The nanobody in this study covered a surface of YdaF, a putative bacterial ribosomal N-acetyltransferase, built mainly from strands and their connecting loops. Exposed hydrophobic side chains lie there among acidic residues and backbone groups available for hydrogen bonding. The structures were predicted, and every verdict on binding came from computed assessments of their interfaces, with nothing measured.

Target sequence: MEIDTDIRLNSKRCSLRYIEESDIPYIFSASRYEGFTDGMLWSPPESEMQLVEPFKNNVKAWREGKGYCFTIETIEKADFLGRITIRKTDALGVWDIGFWIHPEHQGNGYMSEAVQLIIEFGFTQLKANAIQACYALWNKASQSVLRNNGFEFVKYLPEGFLKNGKWVEENLVELIAKKWLENTEQVQAMDAKRPHQWCKC

Starting nanobody: QVQLQESGGGLVQAGGSLRLSCAASGNIFGFNYMGWYRQAPGKEREFVAAIDNEGSTLYADSVKGRFTISRDNAKNTVYLQMNSLKPEDTAVYYCASGRRGYWGQGTQVTVSS

Here is the predicted structure of the unmutated complex.
Amino acid sequence: MEIDTDIRLNSKRCSLRYIEESDIPYIFSASRYEGFTDGMLWSPPESEMQLVEPFKNNVKAWREGKGYCFTIETIEKADFLGRITIRKTDALGVWDIGFWIHPEHQGNGYMSEAVQLIIEFGFTQLKANAIQACYALWNKASQSVLRNNGFEFVKYLPEGFLKNGKWVEENLVELIAKKWLENTEQVQAMDAKRPHQWCKC
Amino acid sequence: QVQLQESGGGLVQAGGSLRLSCAASGNIFGFNYMGWYRQAPGKEREFVAAIDNEGSTLYADSVKGRFTISRDNAKNTVYLQMNSLKPEDTAVYYCASGRRGYWGQGTQVTVSS
């Protein structure tokens, strides 16, 4: 299975594109906000140079078909918004996602758009049977985005990951391909029965 | 498939030492930490020690100063050096990793008085 690096996944306002080294300053900028990585597996780098190896690792993972890291940007001006990644798990046909939005762009609904795009990519192009995500218990924004996209609770992880010598508690949630297809068909049927002016948000 | 294989358990006298090893194989993409847990008969499994990808460690109070966890990233292996062993350290020791709750089969440690 080969995914071309020139792929673009577009929503109304967002585009998911292949990562570039020119993204590094924006990733570093996000990491300067206090507490930004508290719910994430990575720690704030001390310099942009420390982000070069993670960049190369993402390039390698893409080439090997093990993980697909995308930059989230605006469609109109290509402003950097954040990152979203989908990765193979050890379970056959099960993929995992991780995501974040730069603090200066949070609260504008971009993450929900990006999650919808990665879900569709995972089920239609990667042929995933299920997509999973973890979120720290205190991360209500991620919880809401995942719930609103049809992810369902699987289990509580009291020892989700280790951060600065302390456990971060997480929930594991999952979206199964069958459920996503049912939701998609139901939404399409509702849109066909409603004039576009009623479905305008 | 992720597999965790413990080794190094056995019988030792109180005050003695053992070194446990846990080798991980398979798709470990996204692992943040590896750690050790133990379970004595009739008791709940309890945390012993963990080490993350950056070398940060955490120990249960009952083993601080006696046990040391370390990691060999090249071998994808975690070690538990157990010194000054006590009879209450007798348990099956399990290696564990990651958000998926991967567990090894366990290795028996028996400390005789």
């Amino acid at each position: 299975m080969e995914i071309d690096t020139d792929i673009r996944l577009n929503s109304k306002r967002c585009s998911l594109r292949y990562i570039e080294e020119s993204d590094i300053p924006y990733i570093f900028s996000a990491s300067r906000y206090e507490g930004f990585t508290d719910g994430m597996l990575w720690s704030p780098p001390e310099s942009e140079m420390q982000l070069v190896e993670p960049f190369k690792n993402n390039v390698k993972a893409w080439r090997e078909g093990k993980g697909y890291c995308f930059t989230i940007e605006t469609i109109e001006k290509a402003d950097f918004l954040g990152r979203i990644t989908i990765r193979k798990t050890d379970a056959l046909g099960v993929w995992d996602i991780g995501f974040w939005i730069h603090p200066e762009h949070q609260g504008n609904g971009y993450m929900s758009e990006a999650v919808q795009l990665i879900i569709e990519f995972g089920f239609t192009q990667l042929k995933a049977n299920a997509i999973q995500a973890c979120y720290a218990l205190w991360n209500k924004a991620s919880q809401s985005v995942l719930r609103n996209n049809g992810f369902e609770f699987v289990k509580y992880l009291p020892e989700g990951f280790l951060k600065n010598g302390k456990w971060v508690e997480e929930n594991l949630v999952e979206l199964i391909a069958k459920k996503w297809l049912e939701n998609t068909e139901q939404v399409q049927a509702m849109d066909a029965k409603r004039p576009h002016q009623w479905c305008k948000c | 498939q992720v597999q965790l294989q413990e080794s190094g358990g056995g019988l030792v006298q109180a005050g003695g030492s053992l070194r446990l090893s846990c080798a991980a194989s398979g798709n470990i993409f996204g692992f943040n930490y590896m750690g050790w847990y133990r379970q004595a008969p009739g008791k709940e499994r309890e945390f012993v020690a963990a080490i993350d990808n950056e070398g940060s460690t955490l120990y249960a109070d009952s083993v601080k100063g006696r046990f040391t966890i370390s990691r060999d990233n090249a071998k994808n292996t975690v070690y538990l050096q157990m010194n000054s062993l006590k009879p209450e350290d007798t348990a099956v020791y399990y290696c564990a990793s990651g958000r998926r709750g991967y567990w090894g089969q366990g290795t028996q440690v028996t400390v005789s008085s």

Numbering runs sequentially along each chain and follows no antibody scheme. The target's L41, F161, L162 and W167 offered nonpolar surface, while its D90, D96, E159 and E170 offered negative charge. Every mutation was in the nanobody, and each design was compared with its parent, the best sequence up to that point.

## Design 1: N32→Q

In CDR1, N32 lay against the target's L41 and F161 and hydrogen-bonded to the backbone of L162. With N32→Q, the design ranked worse, and the model could not place it confidently. Glutamine keeps the amide but extends it by a carbon, which may have fitted poorly in these surroundings.

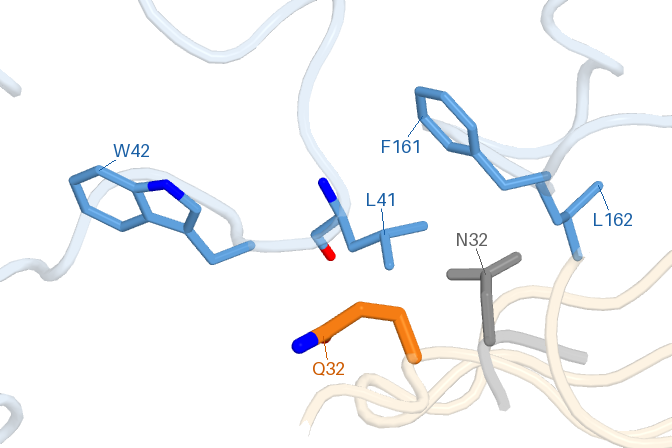
N32→Q beside L41, W42, F161 and L162, with the old side chain gray, the new one orange and target residues blue. These views use one predicted model apiece and draw its polar contacts as dashes; some don't hold up in repeat predictions, and the text doesn't count them.

## Design 2: F29→V and N32→Q

The same N32→Q was paired with F29→V, replacing a CDR1 ring that rested on the target's R87. Predicted binding was reduced, with no reliable pose. Valine lacks the flat face that suits an arginine neighbor, but N32→Q alone had already ranked worse, so valine's share was unclear.

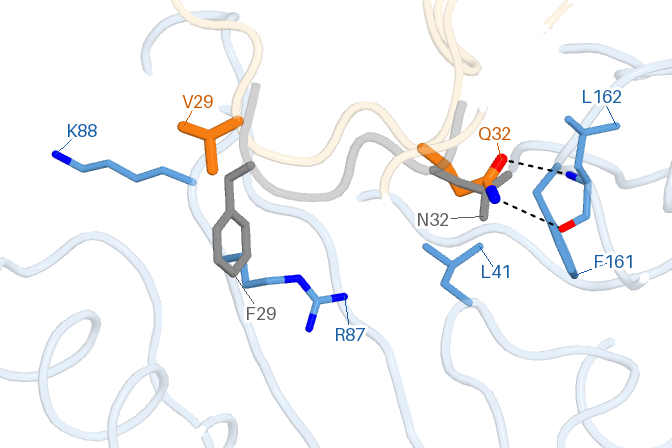
F29→V and N32→Q near target L41, R87, F161 and L162.

## Design 3: F29→P and L58→F

F29→P altered the contact with R87, while L58→F changed a CDR2 leucine nestled against the target's L162 and W167. This design ranked far worse, and its placement was uncertain. Proline could have distorted CDR1, or phenylalanine could have crowded the hydrophobic patch.

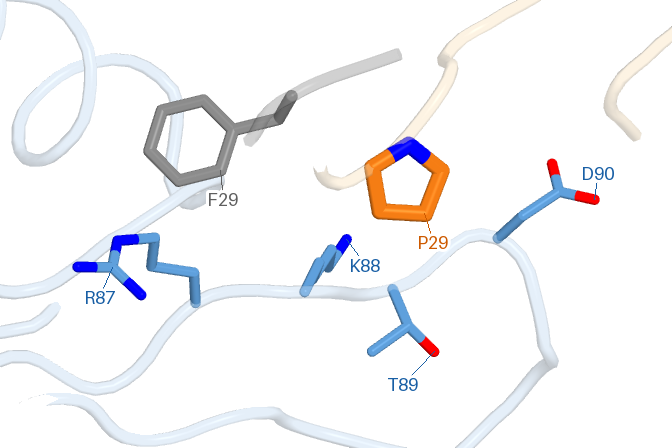
F29→P, overlaid on the parent's pose, with target R87, K88, T89 and D90.

## Design 4: N32→K and A50→V

N32→K put a charge at the position facing L41 and F161, and A50→V enlarged a CDR2 residue touching the target's W167. By the model, the pair was much less likely to bind. No dependable complex emerged. Burying lysine is costly, and valine may have needed more room than the tryptophan allowed.

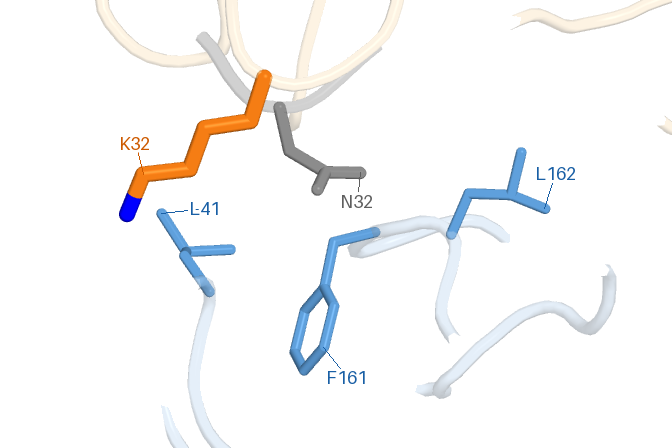
N32→K, overlaid on the parent's pose, with target L41, F161 and L162.

## Design 5: N27→T and Y33→K

Both mutations, N27→T and Y33→K, fell in CDR1. N27 had hydrogen-bonded to the target backbone at T89, and Y33 to that at E159 while also leaning on F161 and W167. The combination was computed to be strongly unfavorable and gave no trustworthy pose. Lysine may have suited those aromatic neighbors poorly, though shorter threonine might also have missed T89.

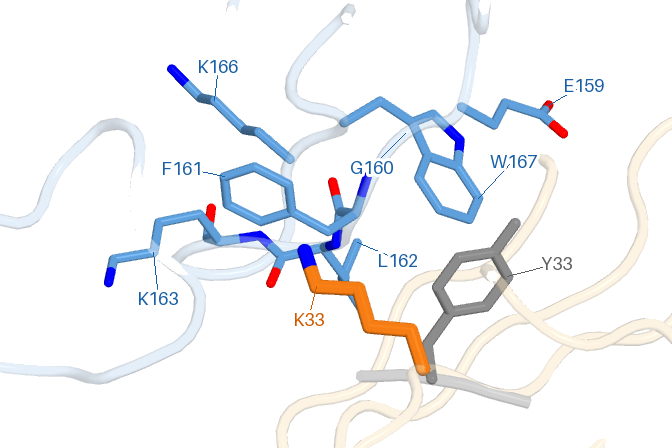
Y33→K, overlaid on the parent's pose, near target E159, F161, L162 and W167.

## Design 6: Y33→K and Y102→Q

Here Y33→K came with Y102→Q, which replaced a CDR3 ring lying against the target's D90. Predicted binding fell sharply, and the model settled on no clear arrangement. Two poor results sharing K33 cast suspicion on a charge beside F161 and W167, although lysine was never tested alone.

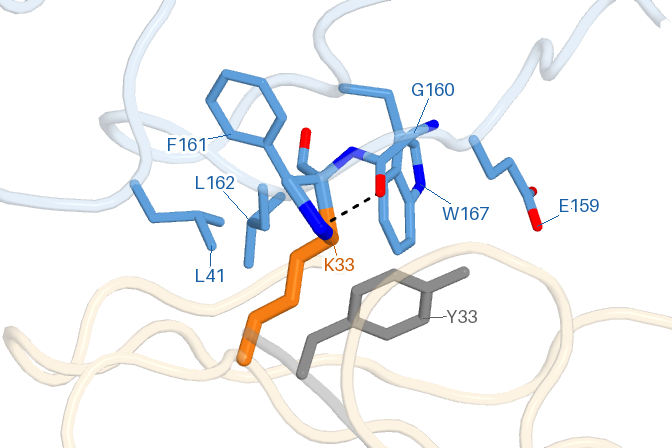
Y33→K among target L41, E159, F161, L162 and W167.

## Design 7: Y33→I and T57→S

Y33→I swapped the tyrosine beside F161 and W167 for a branched hydrocarbon, and T57→S trimmed a CDR2 residue that only grazed the target's G165. The design ranked far below its parent, without a credible pose. Isoleucine cannot hydrogen-bond through its side chain, a plausible cause, though serine may have contributed.

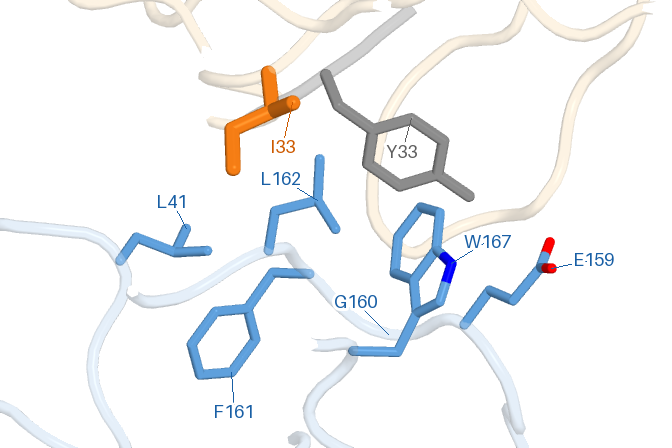
Y33→I with target E159, F161, L162 and W167.

## Design 8: N32→E and R100→G

N32→E made the residue beside L41 and F161 acidic. R100→G removed a CDR3 side chain that formed a salt bridge with the target's D96 and a hydrogen bond with Q132. Binding became far less likely, by the model, and the pose was unresolved. Both mutations made the nanobody more negative, probably a poor match for this acidic site.

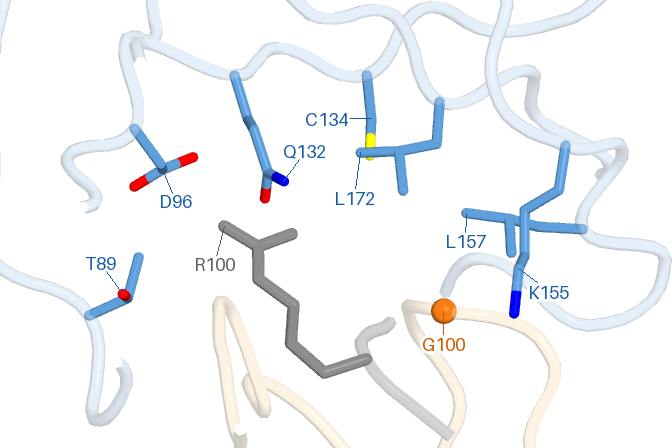
R100→G near target D96, Q132, C134 and L157.

## Design 9: N32→Q and D52→A

N32→Q, at the L41 and F161 contact, was now combined with D52→A, which replaced a CDR2 aspartate pressed against the target's L162. This design ranked better and became the parent.

Q32 still touched L41 and F161 but lacked the hydrogen bond to L162, and A52 kept its contact with that leucine. The nanobody's S56 gained contact with N164, while its E54 lost a hydrogen bond to S43. Since N32→Q alone had ranked worse, D52→A made the difference in this background, probably by taking a carboxylate away from a hydrophobic side chain.

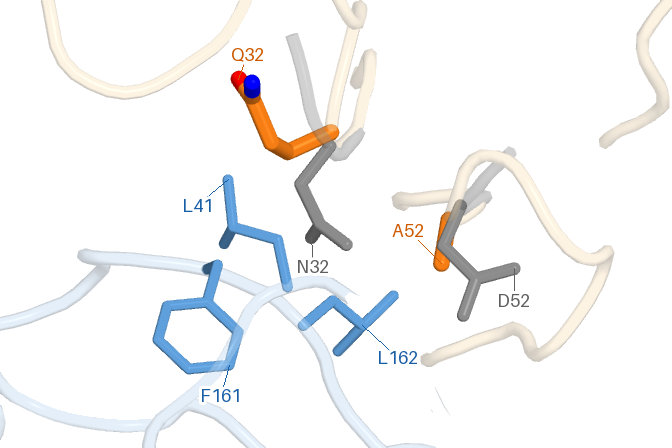
N32→Q and D52→A beside target L41, F161 and L162.

## Design 10: R100→G

In the new parent, R100 hydrogen-bonded to the target's Q132. On its own, R100→G was computed to be unfavorable. Glycine made no lasting contact with the target, so the lost bond, the lost positive charge and a floppier CDR3 were all possible reasons.

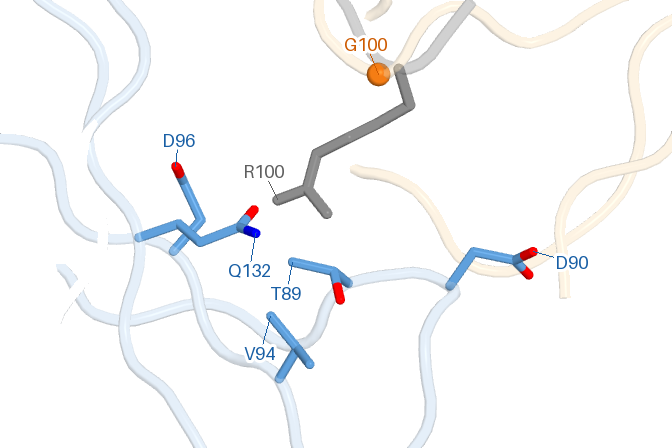
R100→G near target D90, D96 and Q132.

## Design 11: I51→N

I51→N changed a CDR2 residue that merely brushed the target's L162. Predicted binding was greatly reduced. Asparagine made the same marginal contact, so the interface did not explain the drop. This isoleucine usually points into a nanobody's core, where a polar replacement could unsettle the loop.

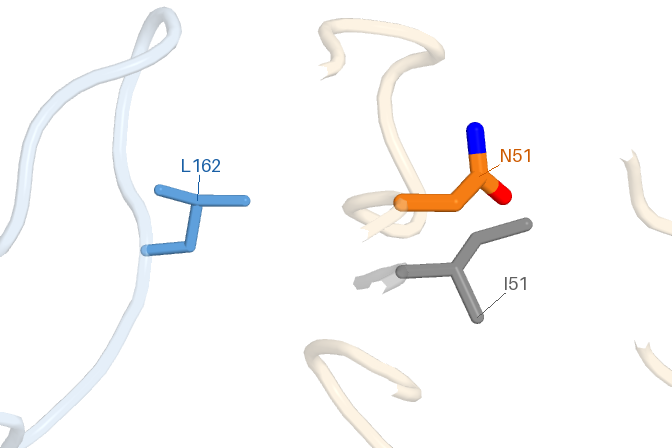
I51→N beside target L162.

## Design 12: E54→W and T57→W

E54→W and T57→W added bulk to CDR2 residues that only skimmed the target's S43 and G165, respectively. The result ranked far worse, and the model found no convincing way to dock it. Light contact need not mean spare room, and either tryptophan may have collided with the target's loops.

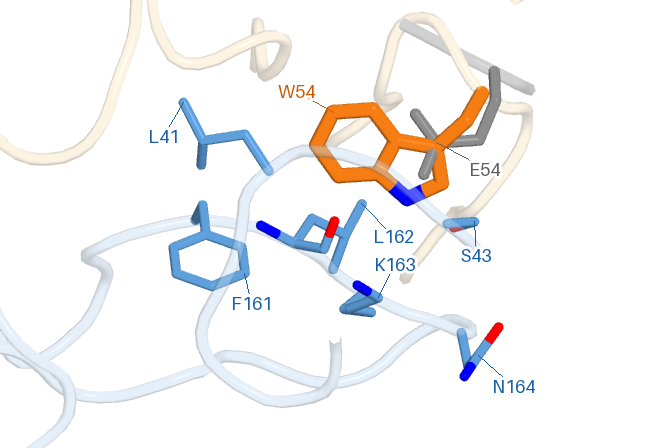
E54→W, overlaid on the parent's pose, near target S43, L162, K163 and N164.

## Design 13: A50→V and R99→H

A50→V, next to the target's W167, was joined by R99→H in CDR3. R99 had stretched along L41, C134 and G160 and formed a salt bridge with E170. The pair was computed to be highly unfavorable, leaving the pose in doubt. Histidine is shorter and mostly neutral, so it probably could not replace that bridge, but valine was also suspect after design 4.

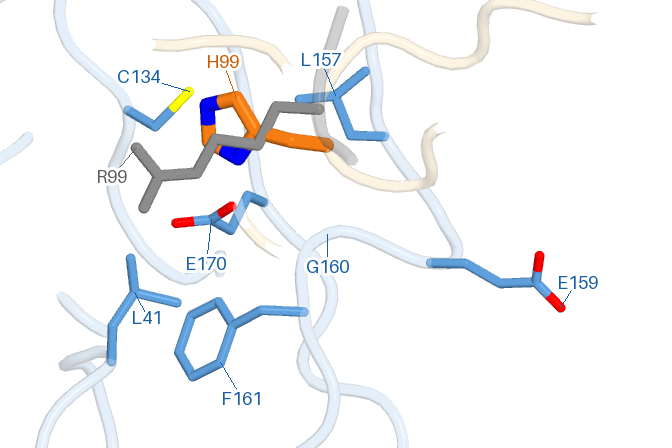
R99→H among target L41, C134, G160 and E170.

## Design 14: Y33→M and R99→Q

R99→Q neutralized the partner of the target's E170. Y33→M replaced a tyrosine that now touched F161, L162 and W167 and still bonded to the E159 backbone. The model judged this design much less likely to bind and could not position it reliably. Losing the salt bridge, the tyrosine's hydrogen bond or both could have been responsible.

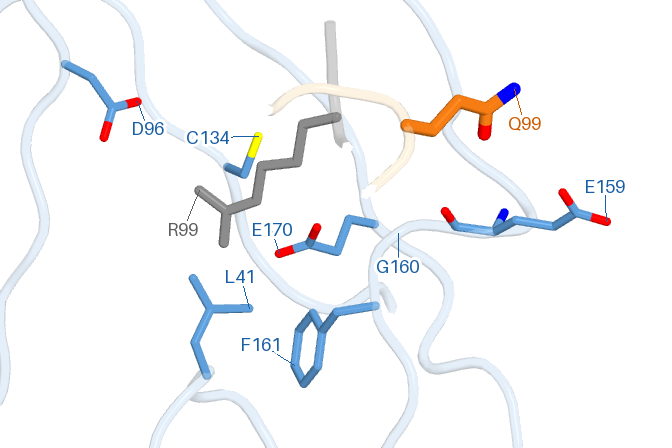
R99→Q near target L41, C134, G160 and E170.

## Design 15: Y102→H

Y102 rested against the target's D90 and hydrogen-bonded to it. With Y102→H, predicted binding was essentially unchanged, and the parent was retained. Histidine reproduced both interactions, suggesting that either polar ring could serve here.

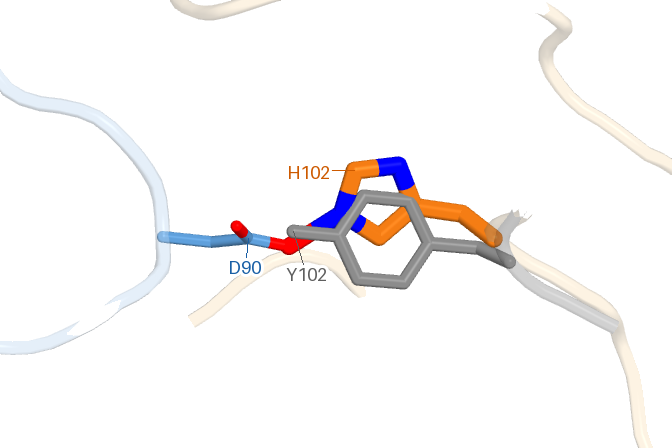
Y102→H beside target D90.

## Design 16: Y33→T

Y33→T shrank the residue that bonded to the E159 backbone and lay on F161, L162 and W167. Predicted binding improved, and this design took over as parent.

T33 kept those hydrophobic neighbors and hydrogen-bonded to the backbone of L162 instead. The nanobody's S56 gained a bond to the N164 backbone, while contacts of F29 with R87, Q32 with L41 and Y37 with E159 were lost. Threonine's methyl and short-reaching hydroxyl seemed to suit nonpolar side chains flanking an exposed backbone. Isoleucine and methionine lack that hydroxyl, and lysine is long and charged.

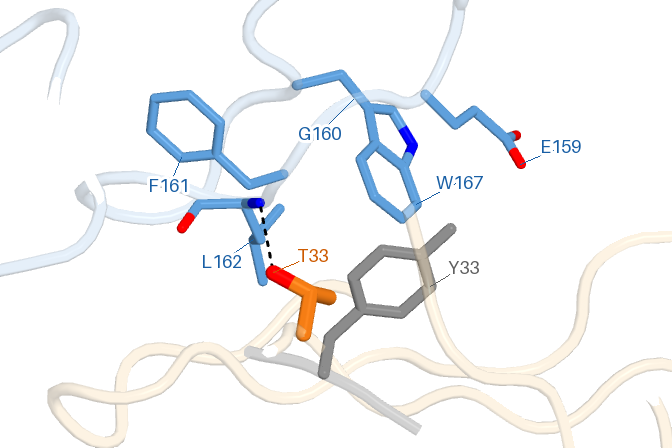
Y33→T with target E159, F161, L162 and W167.

## Design 17: T33→I and S56→Q

T33→I replaced the threonine bonded to the L162 backbone. S56→Q lengthened a CDR2 serine that touched the target's N164 and bonded to the backbone there and at G165. The design ranked much worse and had no well-defined pose. Each mutation removed a hydroxyl, so short hydrogen bonds at either site may have been sacrificed.

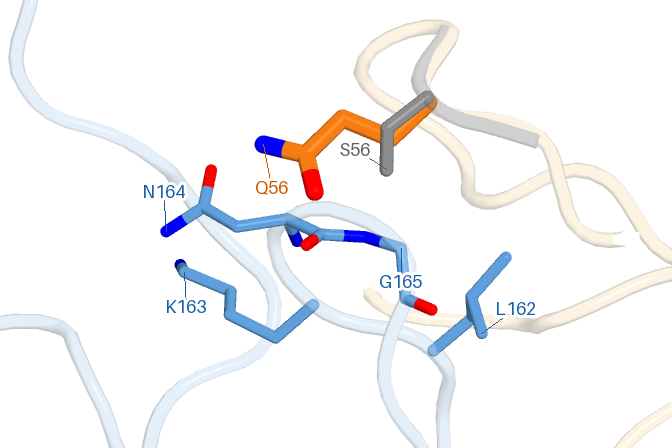
S56→Q, overlaid on the parent's pose, with target L162, K163, N164 and G165.

## Design 18: G98→T and G101→R

G98→T and G101→R gave side chains to CDR3 glycines that had no consistent contact with the target. Together they were computed to be favorable, and both were kept.

T98 met the target's L41, and R101 formed a salt bridge with D96. R100 gave up D96 and Q132 to pair with E159, while R99 gained contact with G160, including a backbone-to-backbone hydrogen bond. The loop apparently matched more of the target's negative charge and may have stiffened, but neither mutation could be credited separately.

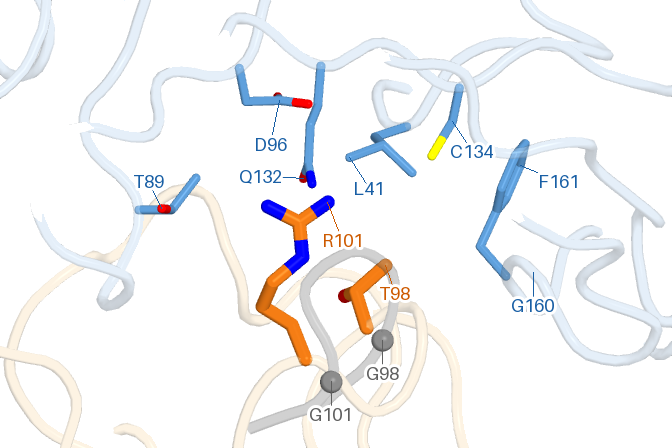
G98→T and G101→R, with the parent overlaid on the new pose, near target L41, D96, Q132 and G160.

## What the predictions favored

Design 18 was the best overall, carrying N32→Q, Y33→T, D52→A, G98→T and G101→R. It ranked far better than the starting nanobody, and its interface was predicted with confidence.

Final nanobody: QVQLQESGGGLVQAGGSLRLSCAASGNIFGFQTMGWYRQAPGKEREFVAAIANEGSTLYADSVKGRFTISRDNAKNTVYLQMNSLKPEDTAVYYCASTRRRYWGQGTQVTVSS

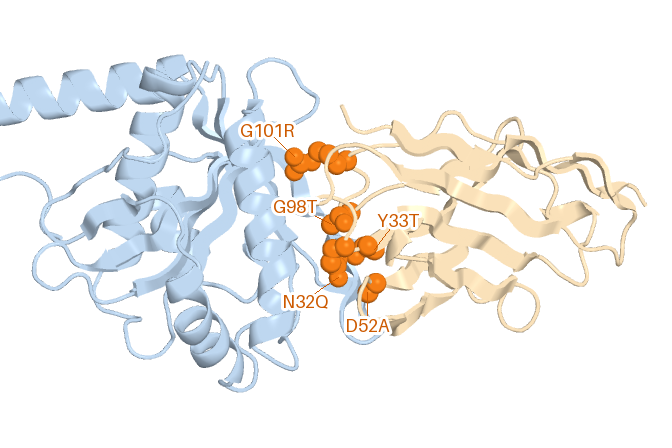
The final complex, with the target pale blue, the nanobody pale orange and side chains that differ from the start as orange spheres.

On the target's F161, L162 and W167, the predictions favored compact, uncharged side chains: T33, A50, A52 and L58, flanked by the framework's F47. Neutral polar residues at nanobody positions 32, 33 and 56 reached the target backbone from L162 to G165, with Q32 bonding to L162 in the final model. Nearby, T98 covered the target's L41, and F29 met its A61 and R87.

The acidic residues were best matched by a positive CDR3, with R99 paired to E170, R100 to E159 and R101 to D96. Tyrosine or histidine at 102 suited the target's D90.

The predictions argued against stripping CDR3 arginines or making I51 polar. Charge at 32, 33 or 52, added bulk in CDR2 and loss of the hydroxyls at 33 and 56 also looked best avoided, though that evidence came from paired mutations.